# Recognition of an SseB family protein by a nanobody

The target was an SseB family protein, possibly a single domain of it, from a Gammaproteobacteria bacterium. Its site combined strands, a short helical stretch and loops, with acidic residues alongside a hydrophobic patch.

Target sequence: MSTENSIDLNELLNQAHQGELEVDAFMSQFLQTQIFMPVTDPKDSDDSAPIGFQKSDKAVPLTLDTGEGFQVMILFSDPQQSKAFLQGFPEYTGGFIAEVPWMLERLGEGMGFSLNPNNENGIDFDPETVRQLLTLHQKQSQQS

Starting nanobody, 112 residues: EVQLVESGGGLVQAGGSLRLSCVASGIISDRKALAWYRQPPGNERDWVATIDREKKYHADSVKGRFTVSRDNAKNTLYLQMNSLEPEDTATYYCWDIIRGIWGQGTLVTVSS

Modelled complex:
């Protein structure tokens, strides 16, 4: 059974790195991929968190301040890409695979993200580029 | 434009203390995540400590002996190293985690 979700994010990133993709083609294909999102174990987080609220709200993604007036969520193309980076953030012992549009809808206003930081295939997305991705996703959803 | 310069290394006897400094030459937000790494002679760089906003993390090998901190007014990251052991001998580097920028390093030698 073939699926339309066969895009390999690592290959997509390599193509973008080598200049083999137009920006619009990259963005359109990226929206059809998945990413690994490191999170804290809710048990290790704030004990004052309300009990009985949505449990998914207690998985806290790793966010870092860029020093340029916005924060980024730290994301990886797969869990193996995260191992060296997360040595420096030992509370981030959990993680899950998420669809890119799902992740984009959970970014706070004015945030960006950094995909595969410190790797050769890494790409940073500032808040303006995130807004462009959200707009593109909304248009694609209306056409389906 | 941002450069990181470490200082404070030197020769110290086992059981002694040193404080390392890392000064940023550009504008750095006081919320930016920064780290210390070390490279023992003939080995790869090992993570030592991270400061992220108000949170501090330390490697198990240095926990209780080393403390990372920063002085926002001086744009400076510190590593206070107490109870030094010969195994702490290394070149110590500060690291701007988001920009991927390393300092030049400062050598710490701990003699027995």
């Amino acid at each position: 059974m073939s699926t339309e979700n066969s895009i390999d994010l690592n290959e997509l990133l390599n193509q973008a790195h080598q200049g083999e993709l137009e920006v619009d083609a990259f963005m359109s294909q990226f929206l059809q991929t998945q990413i690994f999102m490191p999170v804290t174990d809710p048990k290790d987080s704030d004990d004052s968190a309300p009990i009985g609220f949505q449990k998914s709200d207690k998985a806290v993604p790793l966010t870092l301040d860029t020093g340029e007036g916005f924060q980024v969520m730290i994301l990886f193309s797969d869990p193996q890409q995260s191992k060296a980076f997360l040595q420096g953030f030992p509370e981030y012992t959990g993680g899950f695979i998420a669809e890119v549009p799902w992740m984009l809808e959970r970014l706070g206003e004015g945030m960006g993200f950094s995909l595969n930081p410190n790797n050769e295939n890494g790409i940073d997305f500032d808040p303006e580029t995130v807004r462009q991705l959200l707009t593109l996703h909304q248009k694609q959803s209306q056409q389906s | 434009e941002v450069q990181l310069v470490e200082s404070g290394g030197g020769l110290v006897q086992a059981g002694g203390s040193l404080r390392l400094s890392c000064v940023a030459s550009g504008i750095i937000s006081d919320r930016k995540a920064l780290a210390w790494y070390r490279q023992p002679p003939g080995n790869e760089r090992d993570w030592v400590a991270t400061i992220d906003r108000e949170k501090k993390y330390h490697a198990d090998s240095v926990k209780g002996r080393f403390t990372v901190s920063r002085d926002n007014a001086k744009n400076t990251l510190y590593l206070q190293m107490n109870s030094l052991e010969p195994e702490d001998t290394a070149t110590y580097y500060c690291w701007d985690i988001i920009r991927g920028i390393w300092g030049q390093g400062t050598l710490v030698t701990v003699s027995s």

Residues were numbered sequentially along each chain, not by an antibody scheme. All structures and changes in binding were predicted rather than measured. Each mutant was compared with the parent sequence, the best design so far, and its replacements were carried forward only if it improved on that parent.

## Acidic residues and the hydrophobic patch

The first mutant was S29Y+R31M+K55H. Binder S29 had grazed target G67, while R31 and K55 had formed salt bridges with target D65 and E91. Following these replacements, predicted binding was greatly reduced. No reliable pose emerged, plausibly because both positive partners of those carboxylates had been removed.

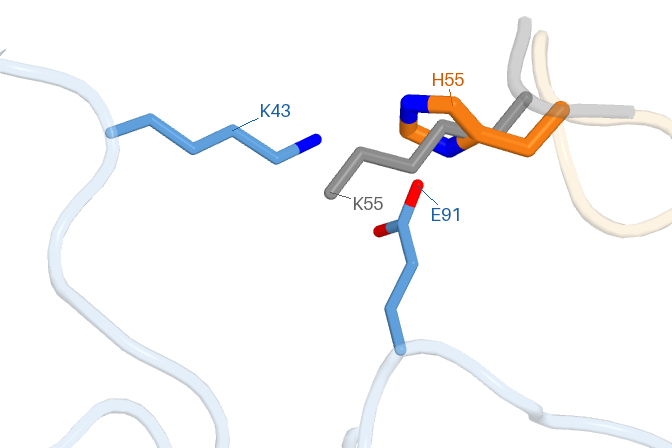
K55H near target K43 and E91, with the old side chain gray, the new one orange and target residues blue. Each close-up shows one of several predicted models, with close polar atoms joined by dashes; the description keeps to bonds found in a majority of the models.

K32Y+I97Y+I98Y introduced three tyrosines. Binder K32 had hydrogen-bonded to the target's T66 backbone, I97 had rested on target F85 and F89, and I98 on target L64. Bearing these replacements, the nanobody was predicted to bind more strongly, and it became the parent sequence.

Y32 lay against target G67, Y97 retained both phenylalanines, and Y98 reached target T66 and V72. Broader aromatic packing may have outweighed the loss of binder R99's salt bridge with target E68, although no single tyrosine could be credited.

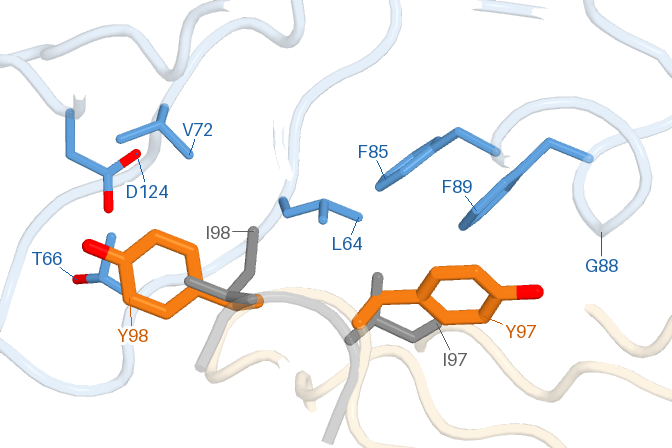
I97Y and I98Y among target L64, T66, V72, F85 and F89.

Y98F removed only the hydroxyl from the ring lying against target T66 and V72. The mutant's computed affinity decreased sharply, and its position on the target became uncertain. The hydroxyl apparently mattered, but the parent's contacts did not show why.

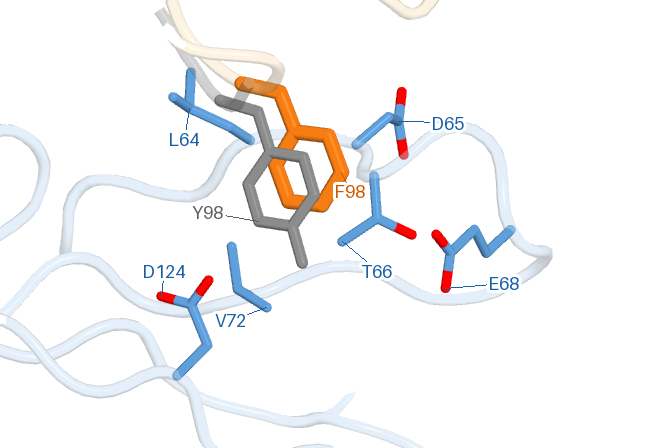
Y98F beside target T66, V72 and D124.

## CDR2 and its neighbouring loops

T50F replaced a threonine that hydrogen-bonded to the target's G88 backbone and touched target F89. In this mutant, the modelled interaction was severely weakened, leaving no dependable pose. Phenylalanine could not supply that hydrogen bond and probably crowded the helix.

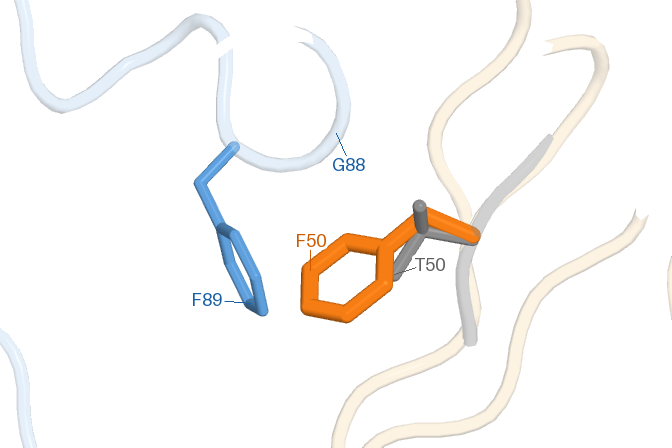
T50F laid onto the parent's pose, beside target G88 and F89.

Y32N+Y57D+Y98K exchanged three rings. Y32 had touched target G67, Y57 target P90 and E91 (with a hydrogen bond to the latter), and Y98 target T66 and V72. Following the exchange, predicted binding was much reduced. The nanobody could not be placed reliably, perhaps because so much aromatic surface had gone.

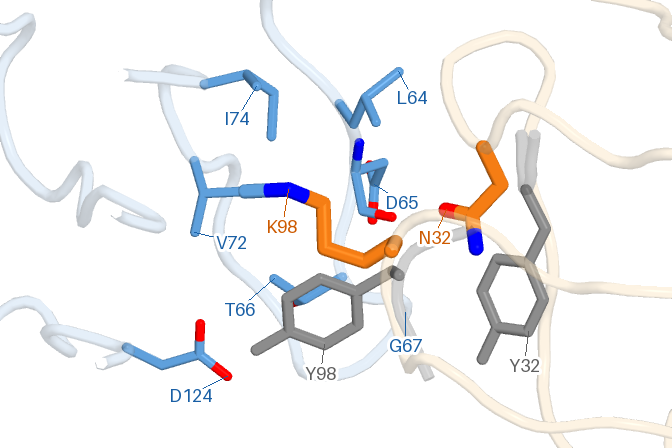
Y98K and Y32N near target T66, G67 and V72.

R53A+Y97I shortened an arginine bonded to the target's T63 backbone and restored isoleucine where tyrosine had met target F85 and F89. Bearing this pair, the nanobody was expected to bind far less strongly. No clear pose remained; the lost hydrogen bond, the lost ring or both could have been responsible.

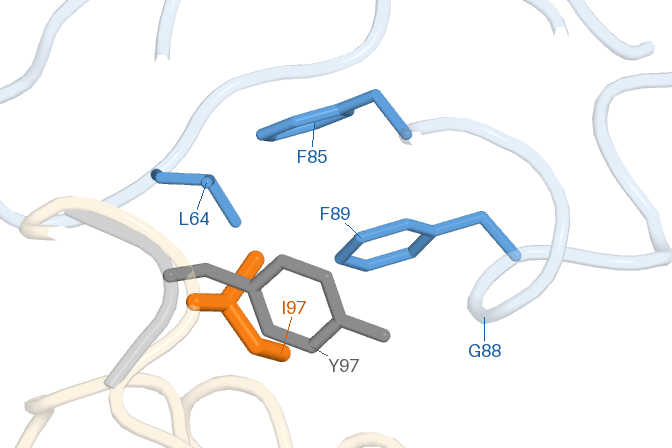
Y97I beside target L64, F85 and F89.

G100V added a side chain where CDR3 had only brushed target N118. The mutant's predicted affinity decreased steeply, without a trustworthy pose. So slight a contact did not explain this, though valine's branching close to the backbone may have strained the loop.

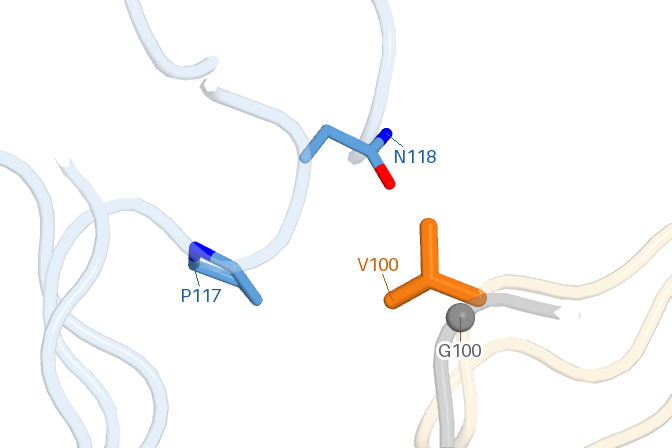
G100V near target P117 and N118.

R31E+R53Y+G100E altered the arginines engaging target D65 and the T63 backbone, along with the glycine beside target N118. In this mutant, the computed interaction was greatly weakened. No arrangement was convincing, and repulsion between two new carboxylates and an acidic site was a likely contributor.

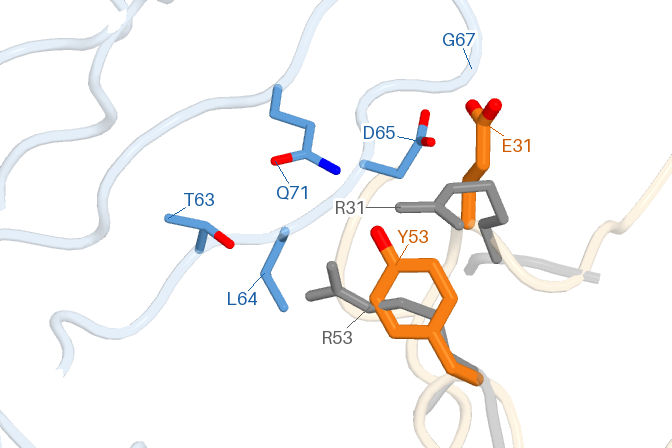
R53Y and R31E overlaid on the parent's pose, near target T63, D65 and Q71.

R53G+Y57N removed the side chain bonded to the target's T63 backbone and the ring contacting target P90 and E91. Following these replacements, predicted binding was reduced.

G53 made no lasting contact, whereas N57 touched target P90 and hydrogen-bonded to E91 and the G88 backbone. Binder T50 traded its bond to target G88 for packing, R31 lost its salt bridge, and framework W47 left target P90. These scattered losses probably outweighed what asparagine offered.

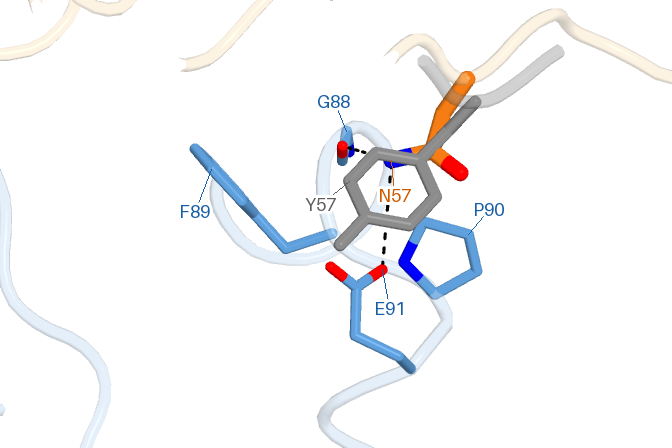
Y57N beside target G88, P90 and E91.

## CDR3 between strand and helix

Y97V+Y98H placed smaller residues where the tyrosines had met target F85 and F89, and T66 and V72, respectively. Bearing both, the nanobody was predicted to bind much less strongly. Its pose was unresolved, possibly because less of the patch could be covered.

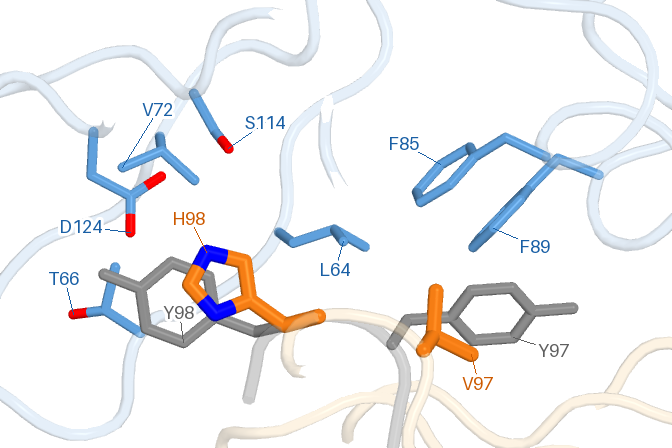
Y97V and Y98H among target T66, V72, F85 and F89.

D52K+Y97F+Y98Q changed the same tyrosines and an aspartate resting on target F89. The mutant's modelled affinity decreased markedly.

K52 formed salt bridges with target D46 and D47, bonded to the T63 backbone and touched L64 and F89. F97 added target G88 to its packing, while Q98 shifted to target L64 and the D65 backbone. Binder R53 exchanged target T63 for a salt bridge with D65, and binder K55 and Y57 lost their bonds to target E91. The new ion pairs apparently could not compensate for the contacts surrendered.

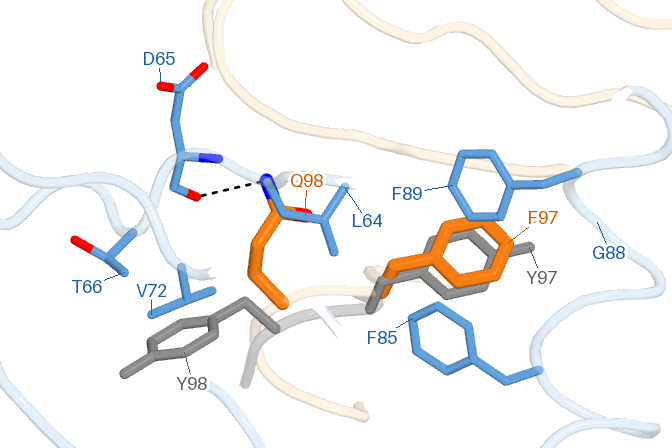
Y97F and Y98Q among target L64, D65, F85 and F89.

Y98D substituted a carboxylate for the ring against target T66 and V72. In this mutant, the predicted interaction was drastically weakened, with no credible pose. Aspartate was probably too short to pack there, and may have been repelled by target D124.

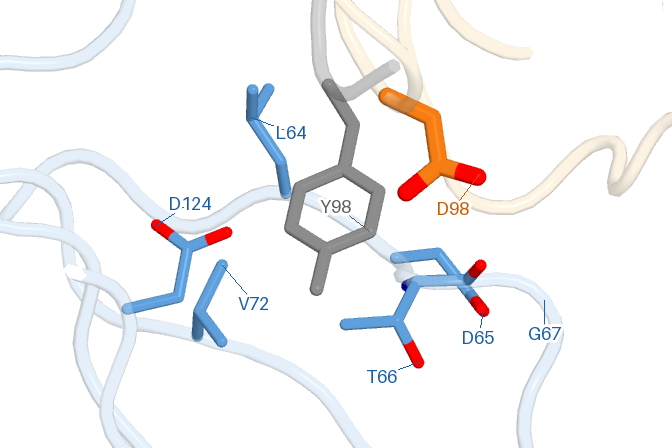
Y98D laid onto the parent's pose, near target T66, V72 and D124.

## CDR2 along the target strand

D52N+E54D made two conservative replacements. Binder D52 had touched target F89, while E54 had no persistent partner. Following these changes, predicted binding was enhanced, and the mutant became the parent sequence.

N52 kept its packing and hydrogen-bonded to the target's T63 backbone, binder R53 gained a salt bridge with target D65, and D54 remained free. Asparagine's ability to donate a hydrogen bond, which charged aspartate lacks, was a plausible explanation, but the replacements were not tested separately.

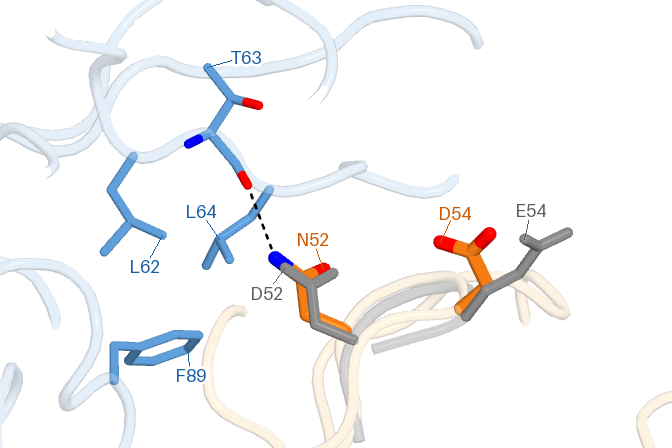
D52N and E54D with target T63, L64 and F89.

R53F+Y97I replaced the arginine now bonded to target T63 and D65, and the tyrosine that touched target F85 and F89 and bonded through its backbone to target N118. Bearing this pair, the nanobody was predicted to bind with roughly unchanged strength, so the parent sequence stayed.

F53 lay against target T63 and Q71, and I97 kept the tyrosine's contacts. Binder Y32 gained target D65, while Y98 gained target L64 and a hydrogen bond to D124. Set against R53A+Y97I, this suggested that packing could replace polar bonds at position 53, although the parents differed.

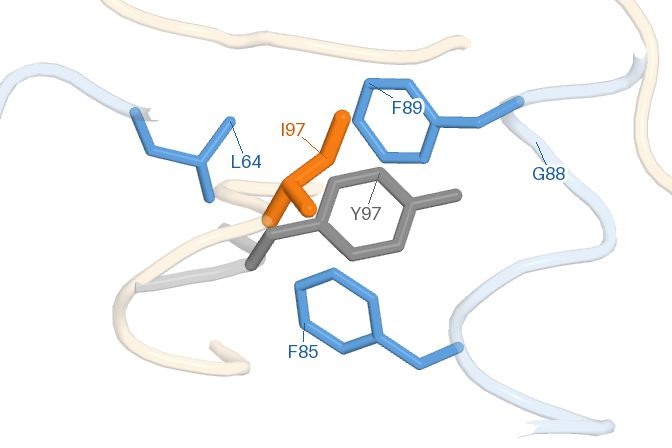
Y97I near target F85, G88 and F89.

## The flanks of the site

K55H+Y57V+G100Y changed both partners of target E91 and the glycine near target N118. The mutant's expected affinity decreased substantially.

H55 hydrogen-bonded to target E91, V57 touched only target P90, and Y100 bonded to target S114 while contacting P117 and N118. Binder N52 lost target F89, and Y97 lost its backbone bond. The looser hold on E91 may have cost more than Y100 returned.

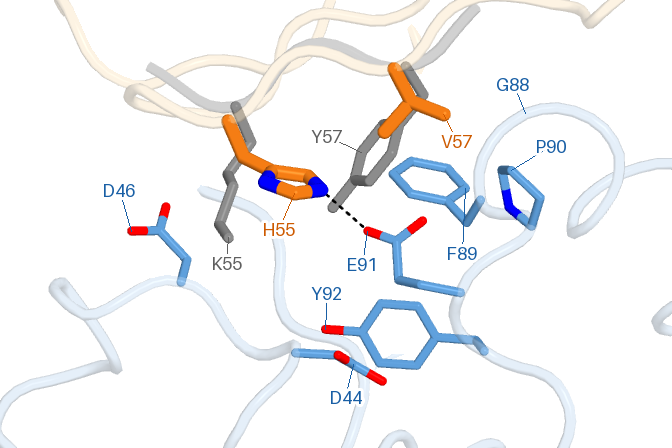
Y57V and K55H beside target P90 and E91.

G100K changed only the glycine that grazed target N118. In this mutant, the predicted interaction was strengthened, and the replacement joined the parent sequence.

K100 lay along target P117 and formed a salt bridge with D124, although binder W95 and Y97 lost their contacts with target N118. Glycine was therefore not essential. Lysine seemed to supply both reach and positive charge, a combination that valine, glutamate and tyrosine lacked.

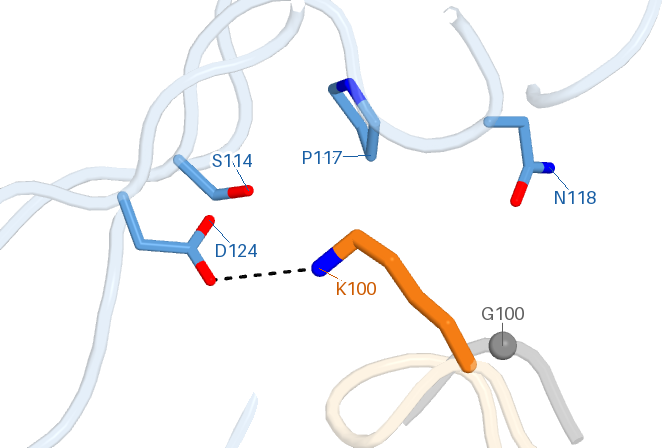
G100K among target P117, N118 and D124.

A33V+Y57F enlarged an alanine touching target L64 and removed the hydroxyl from a tyrosine that spanned target F89, P90 and E91 and bonded to the last. Following these replacements, computed binding was greatly reduced. No secure pose was found, perhaps through crowding at L64, loss of the hydrogen bond, or both.

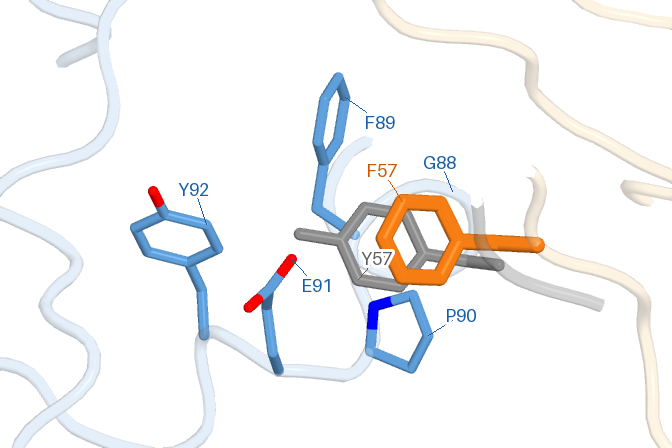
Y57F beside target F89, P90 and E91.

A33R+T50V changed the same alanine and the threonine bonded to the target's G88 backbone. Bearing this pair, the nanobody was expected to bind far less strongly, and its placement was uncertain. Arginine probably fitted poorly against target L64, while valine kept threonine's shape without its hydroxyl.

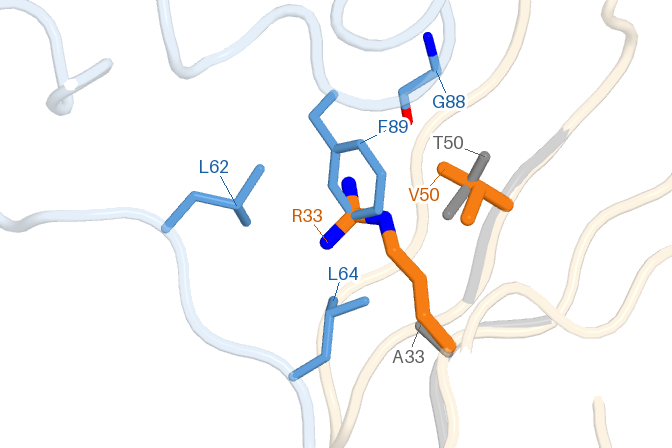
A33R and T50V overlaid on the parent's pose, near target L64, G88 and F89.

## The interface as a whole

The best design carried K32Y+D52N+E54D+I97Y+I98Y+G100K. It was predicted to bind far better than the starting nanobody, with a confidently modelled interface.

Final sequence: EVQLVESGGGLVQAGGSLRLSCVASGIISDRYALAWYRQPPGNERDWVATINRDKKYHADSVKGRFTVSRDNAKNTLYLQMNSLEPEDTATYYCWDYYRKIWGQGTLVTVSS

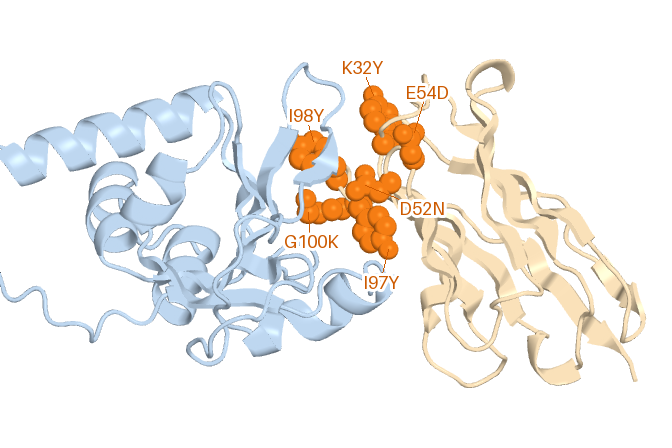
The final complex, with the target pale blue, the binder pale orange and side chains differing from the start as orange spheres.

The predictions favored a binder with central packing and positive charges around it. Position 97 called for a hydrophobic surface against target F85 and F89, with tyrosine retained and isoleucine tolerated in some backgrounds. Position 98 favored tyrosine against target T66 and V72. Binder R31 and R53 paired with target D65, K55 with target E91, and K100 with target D124, though phenylalanine served at 53 in one combination. Hydrogen-bond donors at T50, N52 and Y57 met the target's G88 backbone, T63 backbone and E91, respectively.

The clearest choices to avoid were phenylalanine at 50, phenylalanine or aspartate at 98, and valine at 100. Less certainly, because the replacements came in groups, the predictions also disfavored enlarging binder A33, replacing Y57, and presenting new carboxylates to this acidic site.